A long, charged helix poses an awkward problem in recognition: it offers little to bury, and its side chains are already well solvated by water. The site on large ribosomal subunit protein bL9 from Mesomycoplasma hyopneumoniae was largely such a surface, basic at one end and more acidic toward the other, with sparse hydrophobic residues along the way.

Target sequence: MKVILIKDTKDGKANTIIDVSPGYATNFLFKNKLAEPLNARTEKLLVKRKQQIEIEKQEKQEQIAKLKIEIEKLVLWFKLKGNKESVHGAITAKKIKKELEIKGIFVDKQAIQTSGISTFGTSFVDIKLSSQTIAKLKINITKDE

Starting minibinder, 69 residues long: SLLRLIILAAKIAKTIRELRQARRQIKKSKGQDRALDEEDEQINERQLSLFQARFRRALEAFIEELANQ

Predicted starting complex, target first:
Amino acid sequence: MKVILIKDTKDGKANTIIDVSPGYATNFLFKNKLAEPLNARTEKLLVKRKQQIEIEKQEKQEQIAKLKIEIEKLVLWFKLKGNKESVHGAITAKKIKKELEIKGIFVDKQAIQTSGISTFGTSFVDIKLSSQTIAKLKINITKDE
Amino acid sequence: SLLRLIILAAKIAKTIRELRQARRQIKKSKGQDRALDEEDEQINERQLSLFQARFRRALEAFIEELANQ
């Protein structure tokens, strides 16, 4: 018999139609609220569930794309002390996060992909906005004297 | 654009009609059918909220474009 999965199972992903034995459906899937029977009513609701998921996915992707644009418009300015041979200190993810927050941009410290920057001049820092999207943040470090 | 506003308005109108229909079905439904109709209402409410937010943003962008001419 055909059933709609409500949750991810070993038999398939949520919101998919699978064909299983009537006994397996009745005695396991329906009993444990893992699936529902396929009929005109449940199929119509399945279409609505899929549409809503796609709409929410598009909304999240649009928000991430907008955030990437906002980050990539920025130049953050920092100063470090140093001399000809050595730079004293480093610009850390924590310091970058703080400066982004001042500009109204809120990202987790873990999203800021740097171990620290100890070179004068222009650098780019990767900001991981999702598993598939990285923004490149421009920073400029000048000598503090 | 104006076309995007028209499309969003049509989606909003369609979702309002579907929400009203889902609410009428809930008054008629019992047991497991009621749970399905309640989920239908919840989905329509979420979709309406999202389309209304998109419409507001599209309208603001359109007005901003006109103001900068």

All complexes were modelled, and the binding outcomes were predicted from them rather than measured.

In the starting model, the binder's second helix lay along the site. Its D33, D37, E39 and D40 faced the target's R41, K48 and R49, its Q47, L50 and F51 gathered around target I55, and its R46, R54 and R57 paired with target E56 or E59. Each mutant was made from the best design so far and compared with it.

## L36Y

For L36Y, predicted binding to the target was higher. The leucine, early in the binder's second helix, had rested against target R41, T42 and L45. Tyrosine kept those neighbours and also reached E36 on a target strand, while binder D37 settled against R41 and binder D40 lost its salt bridge to K48. The broad ring probably covered this patch more fully, and Y36 was carried forward.

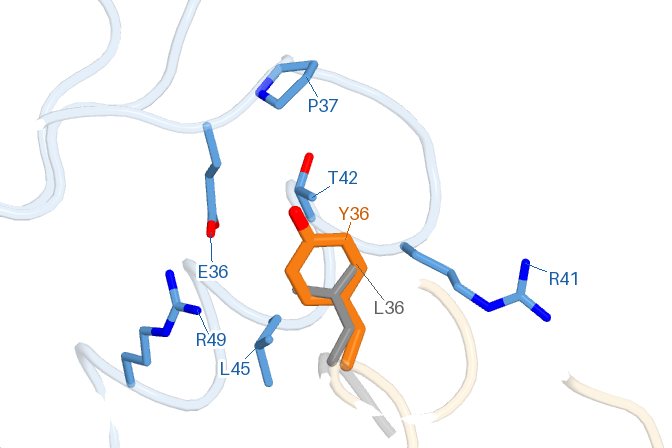
L36Y, with the old side chain in gray, the new one in orange, and target E36, P37, R41, T42, L45 and R49 in blue. The close-ups each come from a single predicted structure, whose polar contacts are dashed; the text goes by what most predictions agree on, which may be fewer bonds.

## Y36N

With Y36N, modelled binding went down sharply. The binder could no longer be placed reliably on the target. Asparagine is short and polar, and presumably could not supply the nonpolar surface that both leucine and tyrosine had laid against target R41, T42 and L45.

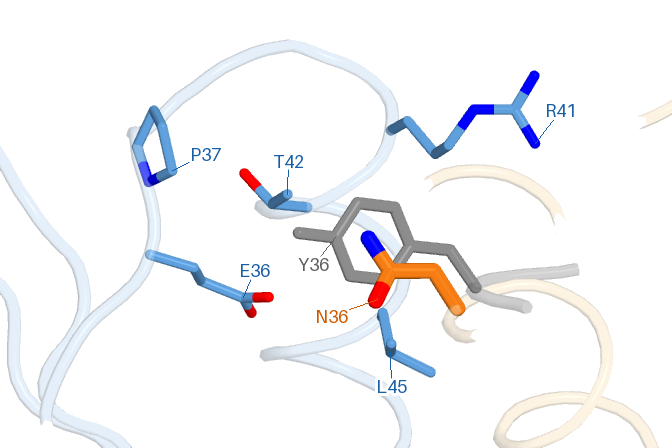
Y36N beside target E36, P37, R41, T42 and L45.

## D40E

D40E was computed to be a probable improvement. The aspartate had only grazed target K44, L45 and K48, whereas glutamate lay against K44 and formed a salt bridge with it. Binder Q47 also gained a hydrogen bond to target K48. The extra methylene apparently brought the same charge within better reach of the basic patch, and E40 was kept.

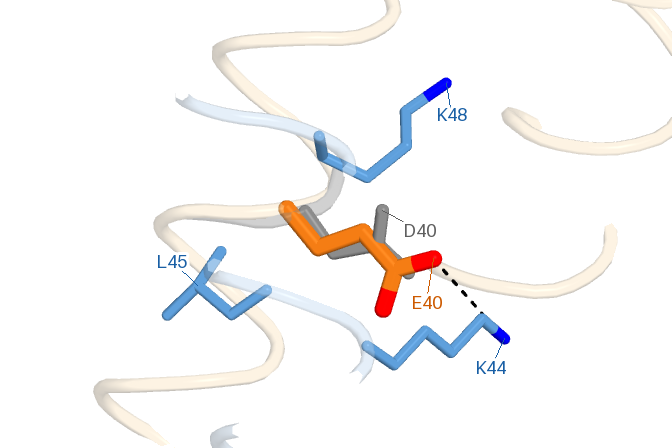
D40E with target K44, L45 and K48.

## Q47I and R54M

For Q47I with R54M, predicted binding was higher. Midway along the helix, isoleucine gave up glutamine's hydrogen bonds to target K48 and Q52 and packed against Q52 and I55. Methionine lay against target E59, replacing arginine's salt bridge to that residue and its hydrogen bond to the I55 backbone.

Elsewhere, binder L50 gained contact with target E56, and binder R57 with E62 and K66, while binder D33 let go of target R41, and Y36 of target E36. Trading polar bonds for nonpolar contact may have lowered the cost of shedding water, but neither mutation could be credited alone. Both joined Y36 and E40 in the best design so far.

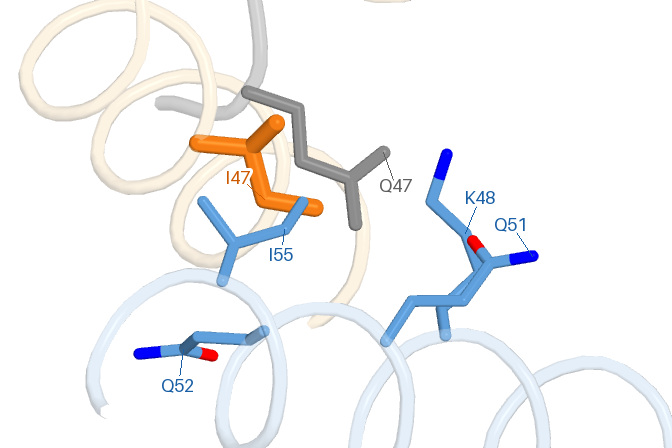
Q47I among target K48, Q51, Q52 and I55.

## E39F

With E39F, computed binding fell steeply. The binder's glutamate had both leaned on target L45 and paired with R49, and the mutant had no dependable bound arrangement. Although phenylalanine can pack against leucine or stack on arginine, it seemed a poor substitute here for the charge pair.

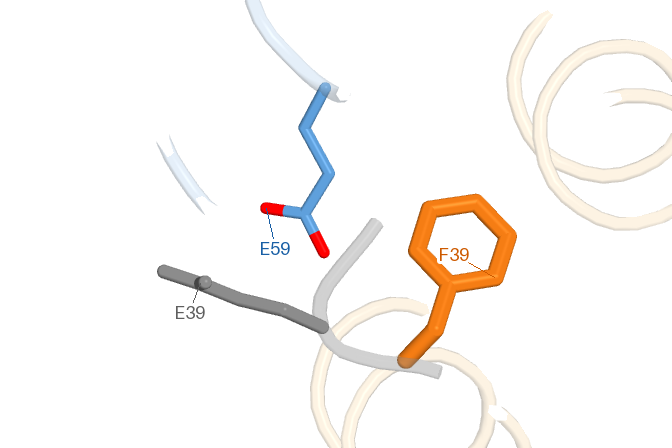
E39F with target E59, the old binder overlaid on the new pose.

## I47W

I47W was predicted to be a severe impairment. Tryptophan retained isoleucine's contacts with target Q52 and I55 and added K48 and Q51, while binder M54 gained contact with I55. The contacts did not explain the loss. The bulky indole may have fitted poorly between the helices, despite touching more of the target.

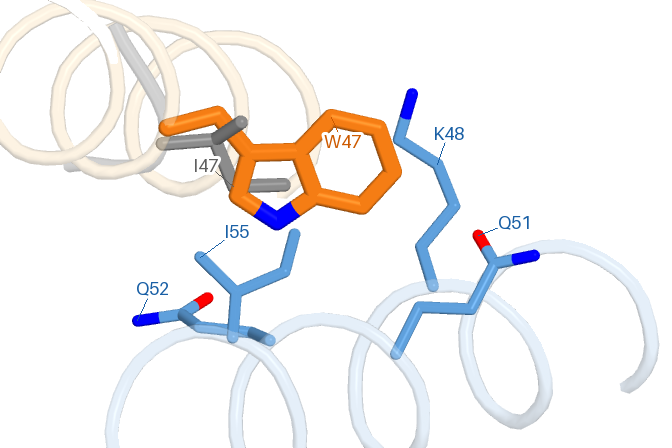
I47W among target K48, Q51, Q52 and I55.

## E40D

For E40D, expected binding was much lower. In the best design so far, binder E40 now bridged to target R41 rather than K44, and shortening it left the binder's placement uncertain. This again suggested that reach mattered. Earlier designs had docked with aspartate here, so the size of the penalty probably depended on the surrounding sequence.

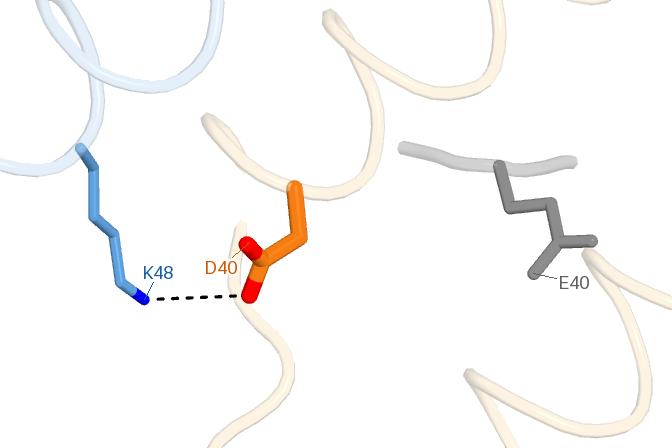
E40D with target K48, the old binder overlaid on the new pose.

## R4K and E18D

With R4K and E18D together, predicted binding dropped greatly. From the binder's first helix, R4 had formed a salt bridge with target E62, and E18 with target K48. Neither replacement held a lasting contact, the binder shifted, and its Y36 came away from target R41, T42 and L45. Both mutations preserved charge, which pointed to length or geometry without showing which mutation was responsible.

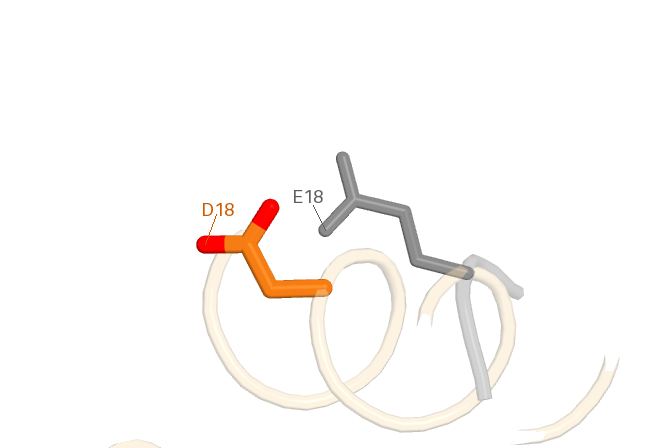
E18D, the old binder overlaid on the new pose, with no target residue near enough to draw.

## N44D

N44D was a probable impairment in the model, and a large one. The binder's asparagine had hydrogen-bonded to target K48, and although aspartate might have made that a salt bridge, no convincing complex emerged. Another carboxylate near binder E18 and E40 may have crowded too much negative charge together.

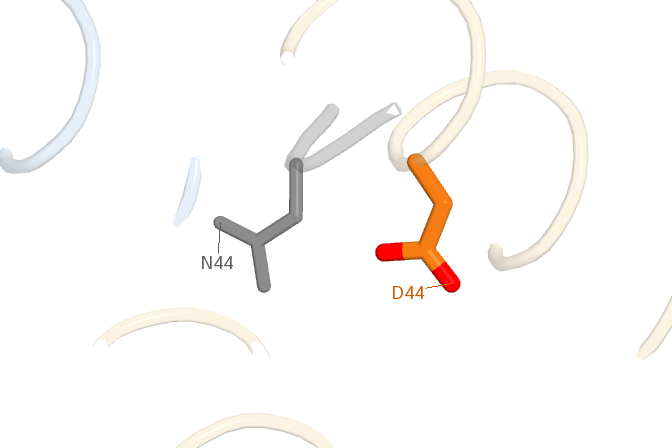
N44D, the old binder overlaid on the new pose, with no target residue in drawing range.

## N44L and M54F

For N44L with M54F, predicted binding was far lower. Leucine could not make binder N44's hydrogen bond to target K48, and phenylalanine put a rigid ring where flexible methionine had met target E59. Either could have contributed, but the complex was too uncertain to read new contacts from.

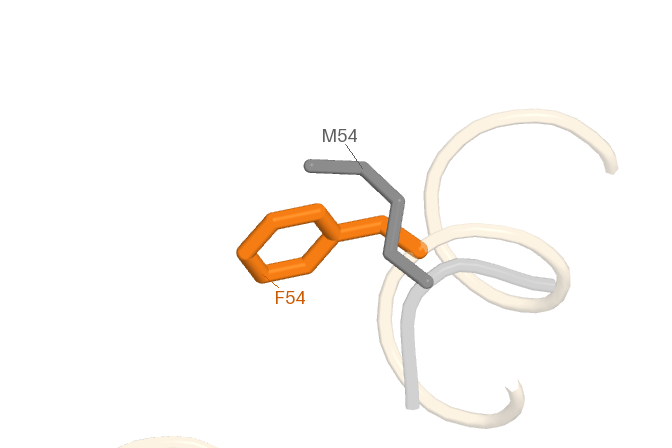
M54F from the N44L and M54F mutant, the old binder overlaid on the new pose.

## E39Y and R57N

With E39Y and R57N, modelled binding went down heavily. Binder E39 had paired with target R49, while binder R57 had bridged target E59 and E62 and lain against Q63 and K66. The mutant found no well-defined seat, plausibly because charge pairs were removed at both ends of the site. The result agreed with E39F but did not isolate tyrosine's effect.

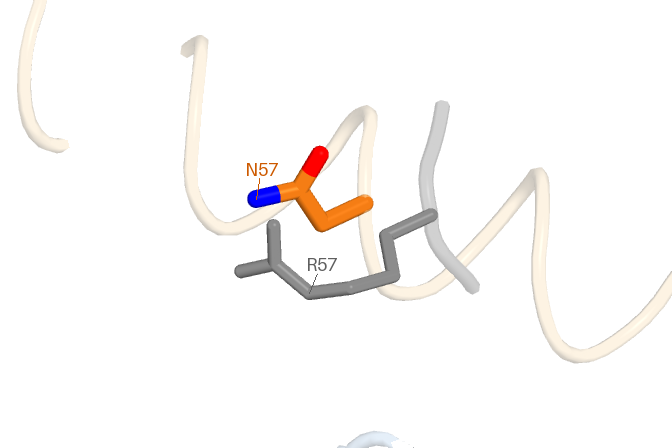
R57N from the E39Y and R57N mutant, the old binder overlaid on the new pose.

## N44D and M54F

N44D with M54F was computed to be a major impairment. The original residues had touched target K48 and E59, respectively, and the mutant could not be docked with any certainty. Because N44D alone had done the same, this pair revealed little about phenylalanine at binder position 54.

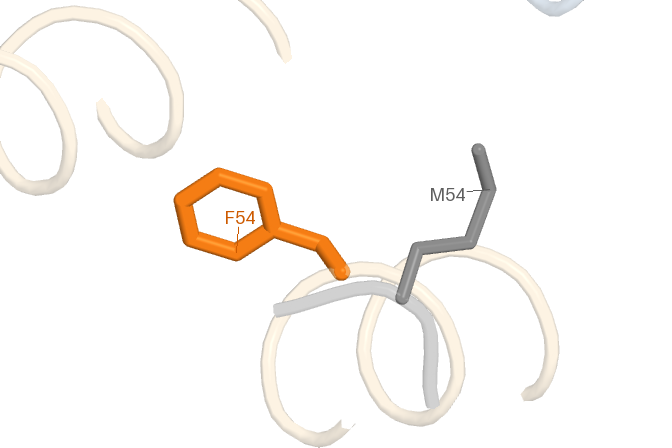
M54F from the N44D and M54F mutant, the old binder overlaid on the new pose.

## D37E and R57N

For D37E with R57N, predicted binding was much lower. Binder D37 had formed a salt bridge with target R41, which glutamate merely brushed. Asparagine lost arginine's bridges to target E59 and E62 and only skimmed K66. The two effects could not be separated, but lengthening an acid, useful at binder position 40, gave no better contact at 37.

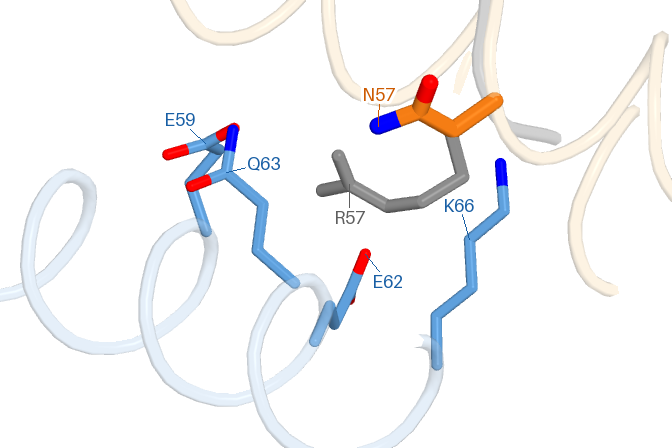
R57N facing target E59, E62, Q63 and K66.

## F51L

With F51L, computed binding stayed about level. Leucine rested on target I55 as phenylalanine had, and binder I47 gained contact with target Q51. This position appeared to accept either an aromatic or an aliphatic partner for I55. With no clear gain, F51 was retained.

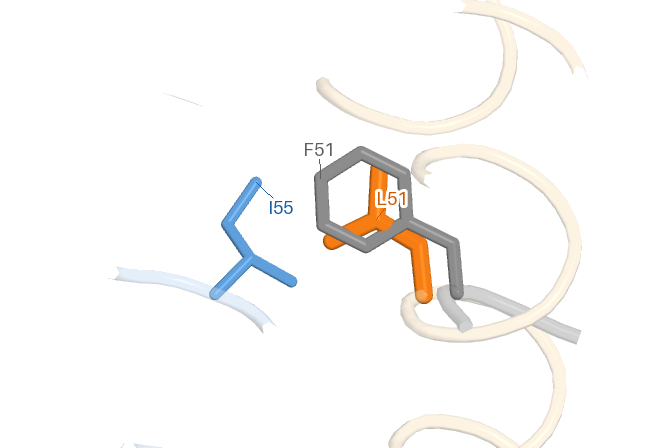
F51L beside target I55.

## E40L

E40L was predicted to be a large impairment. Leucine removed the binder's salt bridge from this position to target R41, and the model gave no trustworthy placement. Taken with the aspartate variants, this suggested that the basic patch favored negative charge and sufficient length together.

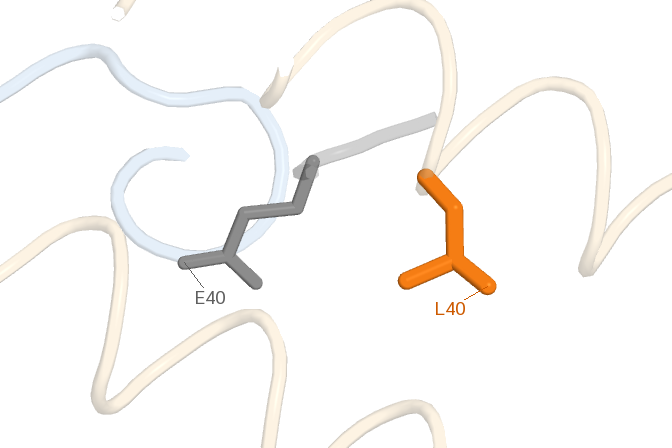
E40L, the old binder overlaid on the new pose, with no target residue close enough to show.

## E18Q and R57Y

For E18Q with R57Y, expected binding was far lower. Glutamine kept roughly the shape of binder E18 but lacked the charge that had paired with target K48. Tyrosine likewise could not reproduce arginine's bridges to target E59 and E62. The binding geometry was unresolved, and either loss of charge might have accounted for it.

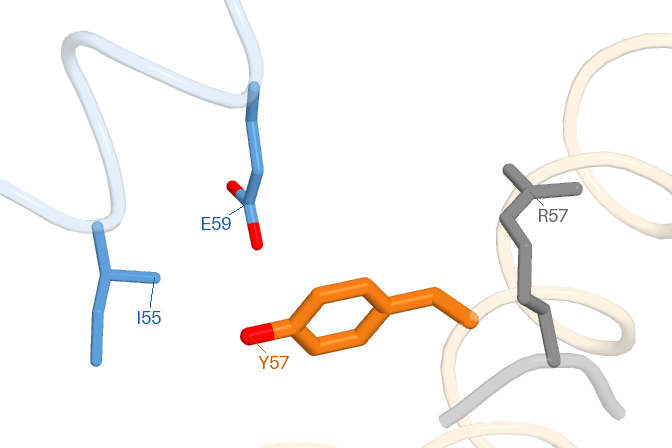
R57Y with target I55 and E59, the old binder overlaid on the new pose.

## I26K and E40L

With I26K and E40L, predicted binding went down. Position 26, in the binder's first helix, made no persistent target contact before or after. Binder L40 lay against target K48 instead of bridging to R41, which binder D33 took up again. At the far end, binder R57 lost its packing against target E62 and K66, and binder E60 its bridge to K66. The penalty was milder than for E40L alone, so lysine may have compensated indirectly, though it made no contact that showed how.

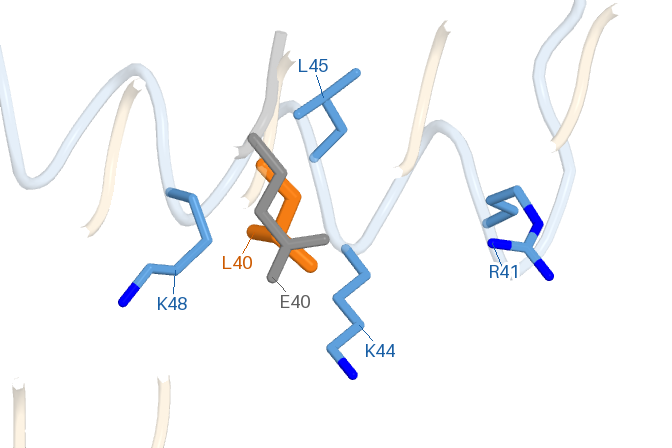
E40L among target R41, K44, L45 and K48.

## E18R and R57Y

E18R with R57Y was modelled as a severe impairment. Arginine put a positive charge where binder E18 had paired with target K48, and tyrosine again removed the charge facing target E59 and E62. No reliable complex resulted. Repulsion was plausible, but neutral Q18 had also fared badly alongside R57Y, so the reversal could not be singled out.

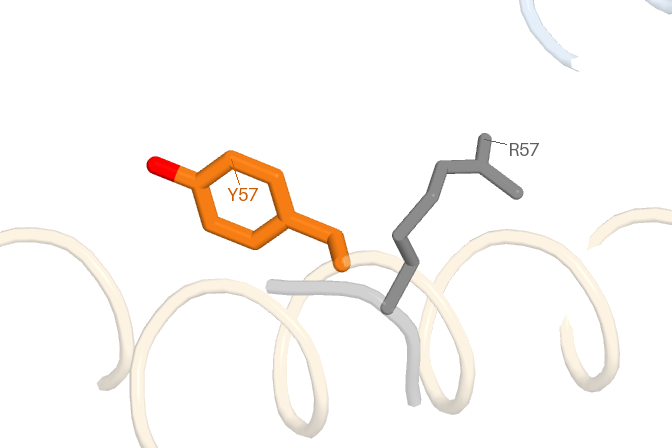
R57Y from the E18R and R57Y mutant, the old binder overlaid on the new pose.

## What the predictions favored

The best design overall combined L36Y, D40E, Q47I and R54M. It was predicted to bind far better than the start, with a confidently modelled interface.

Final sequence: SLLRLIILAAKIAKTIRELRQARRQIKKSKGQDRAYDEEEEQINERILSLFQAMFRRALEAFIEELANQ

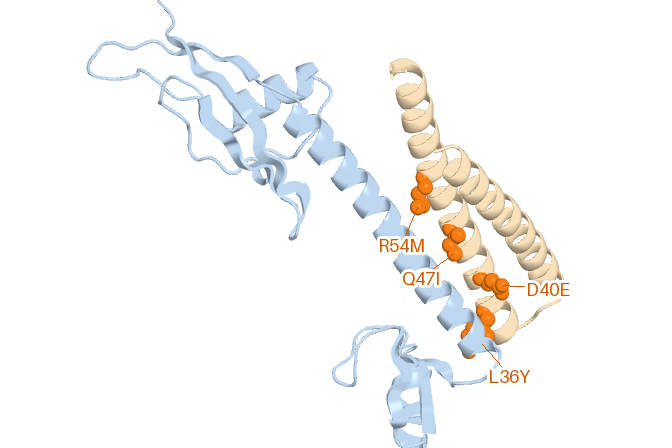
The whole final complex, with the target in pale blue, the binder in pale orange and the side chains that differ from the start as orange spheres.

The predictions favored a helix with complementary charges at each end and nonpolar contact between them. At the target's basic end, this meant tyrosine at binder position 36, over target R41, T42 and L45, together with glutamates at 39 and 40 and a neutral asparagine at 44. In the middle, binder I43, I47, L50, F51 and M54 covered the target from K48 to E59, with binder R46 pairing with E56. Isoleucine at 47 and methionine at 54 were favored as a pair, and leucine served about as well as phenylalanine at 51.

The predictions also favored keeping binder R57 and R4 against the target's acidic end, E18 against target K48, and D37 against target R41, although that evidence came only from double mutants. They argued against shortening or neutralizing the salt-bridging side chains, and against asparagine at binder position 36, an aromatic ring at 39, an added acid at 44 or the bulk of tryptophan at 47.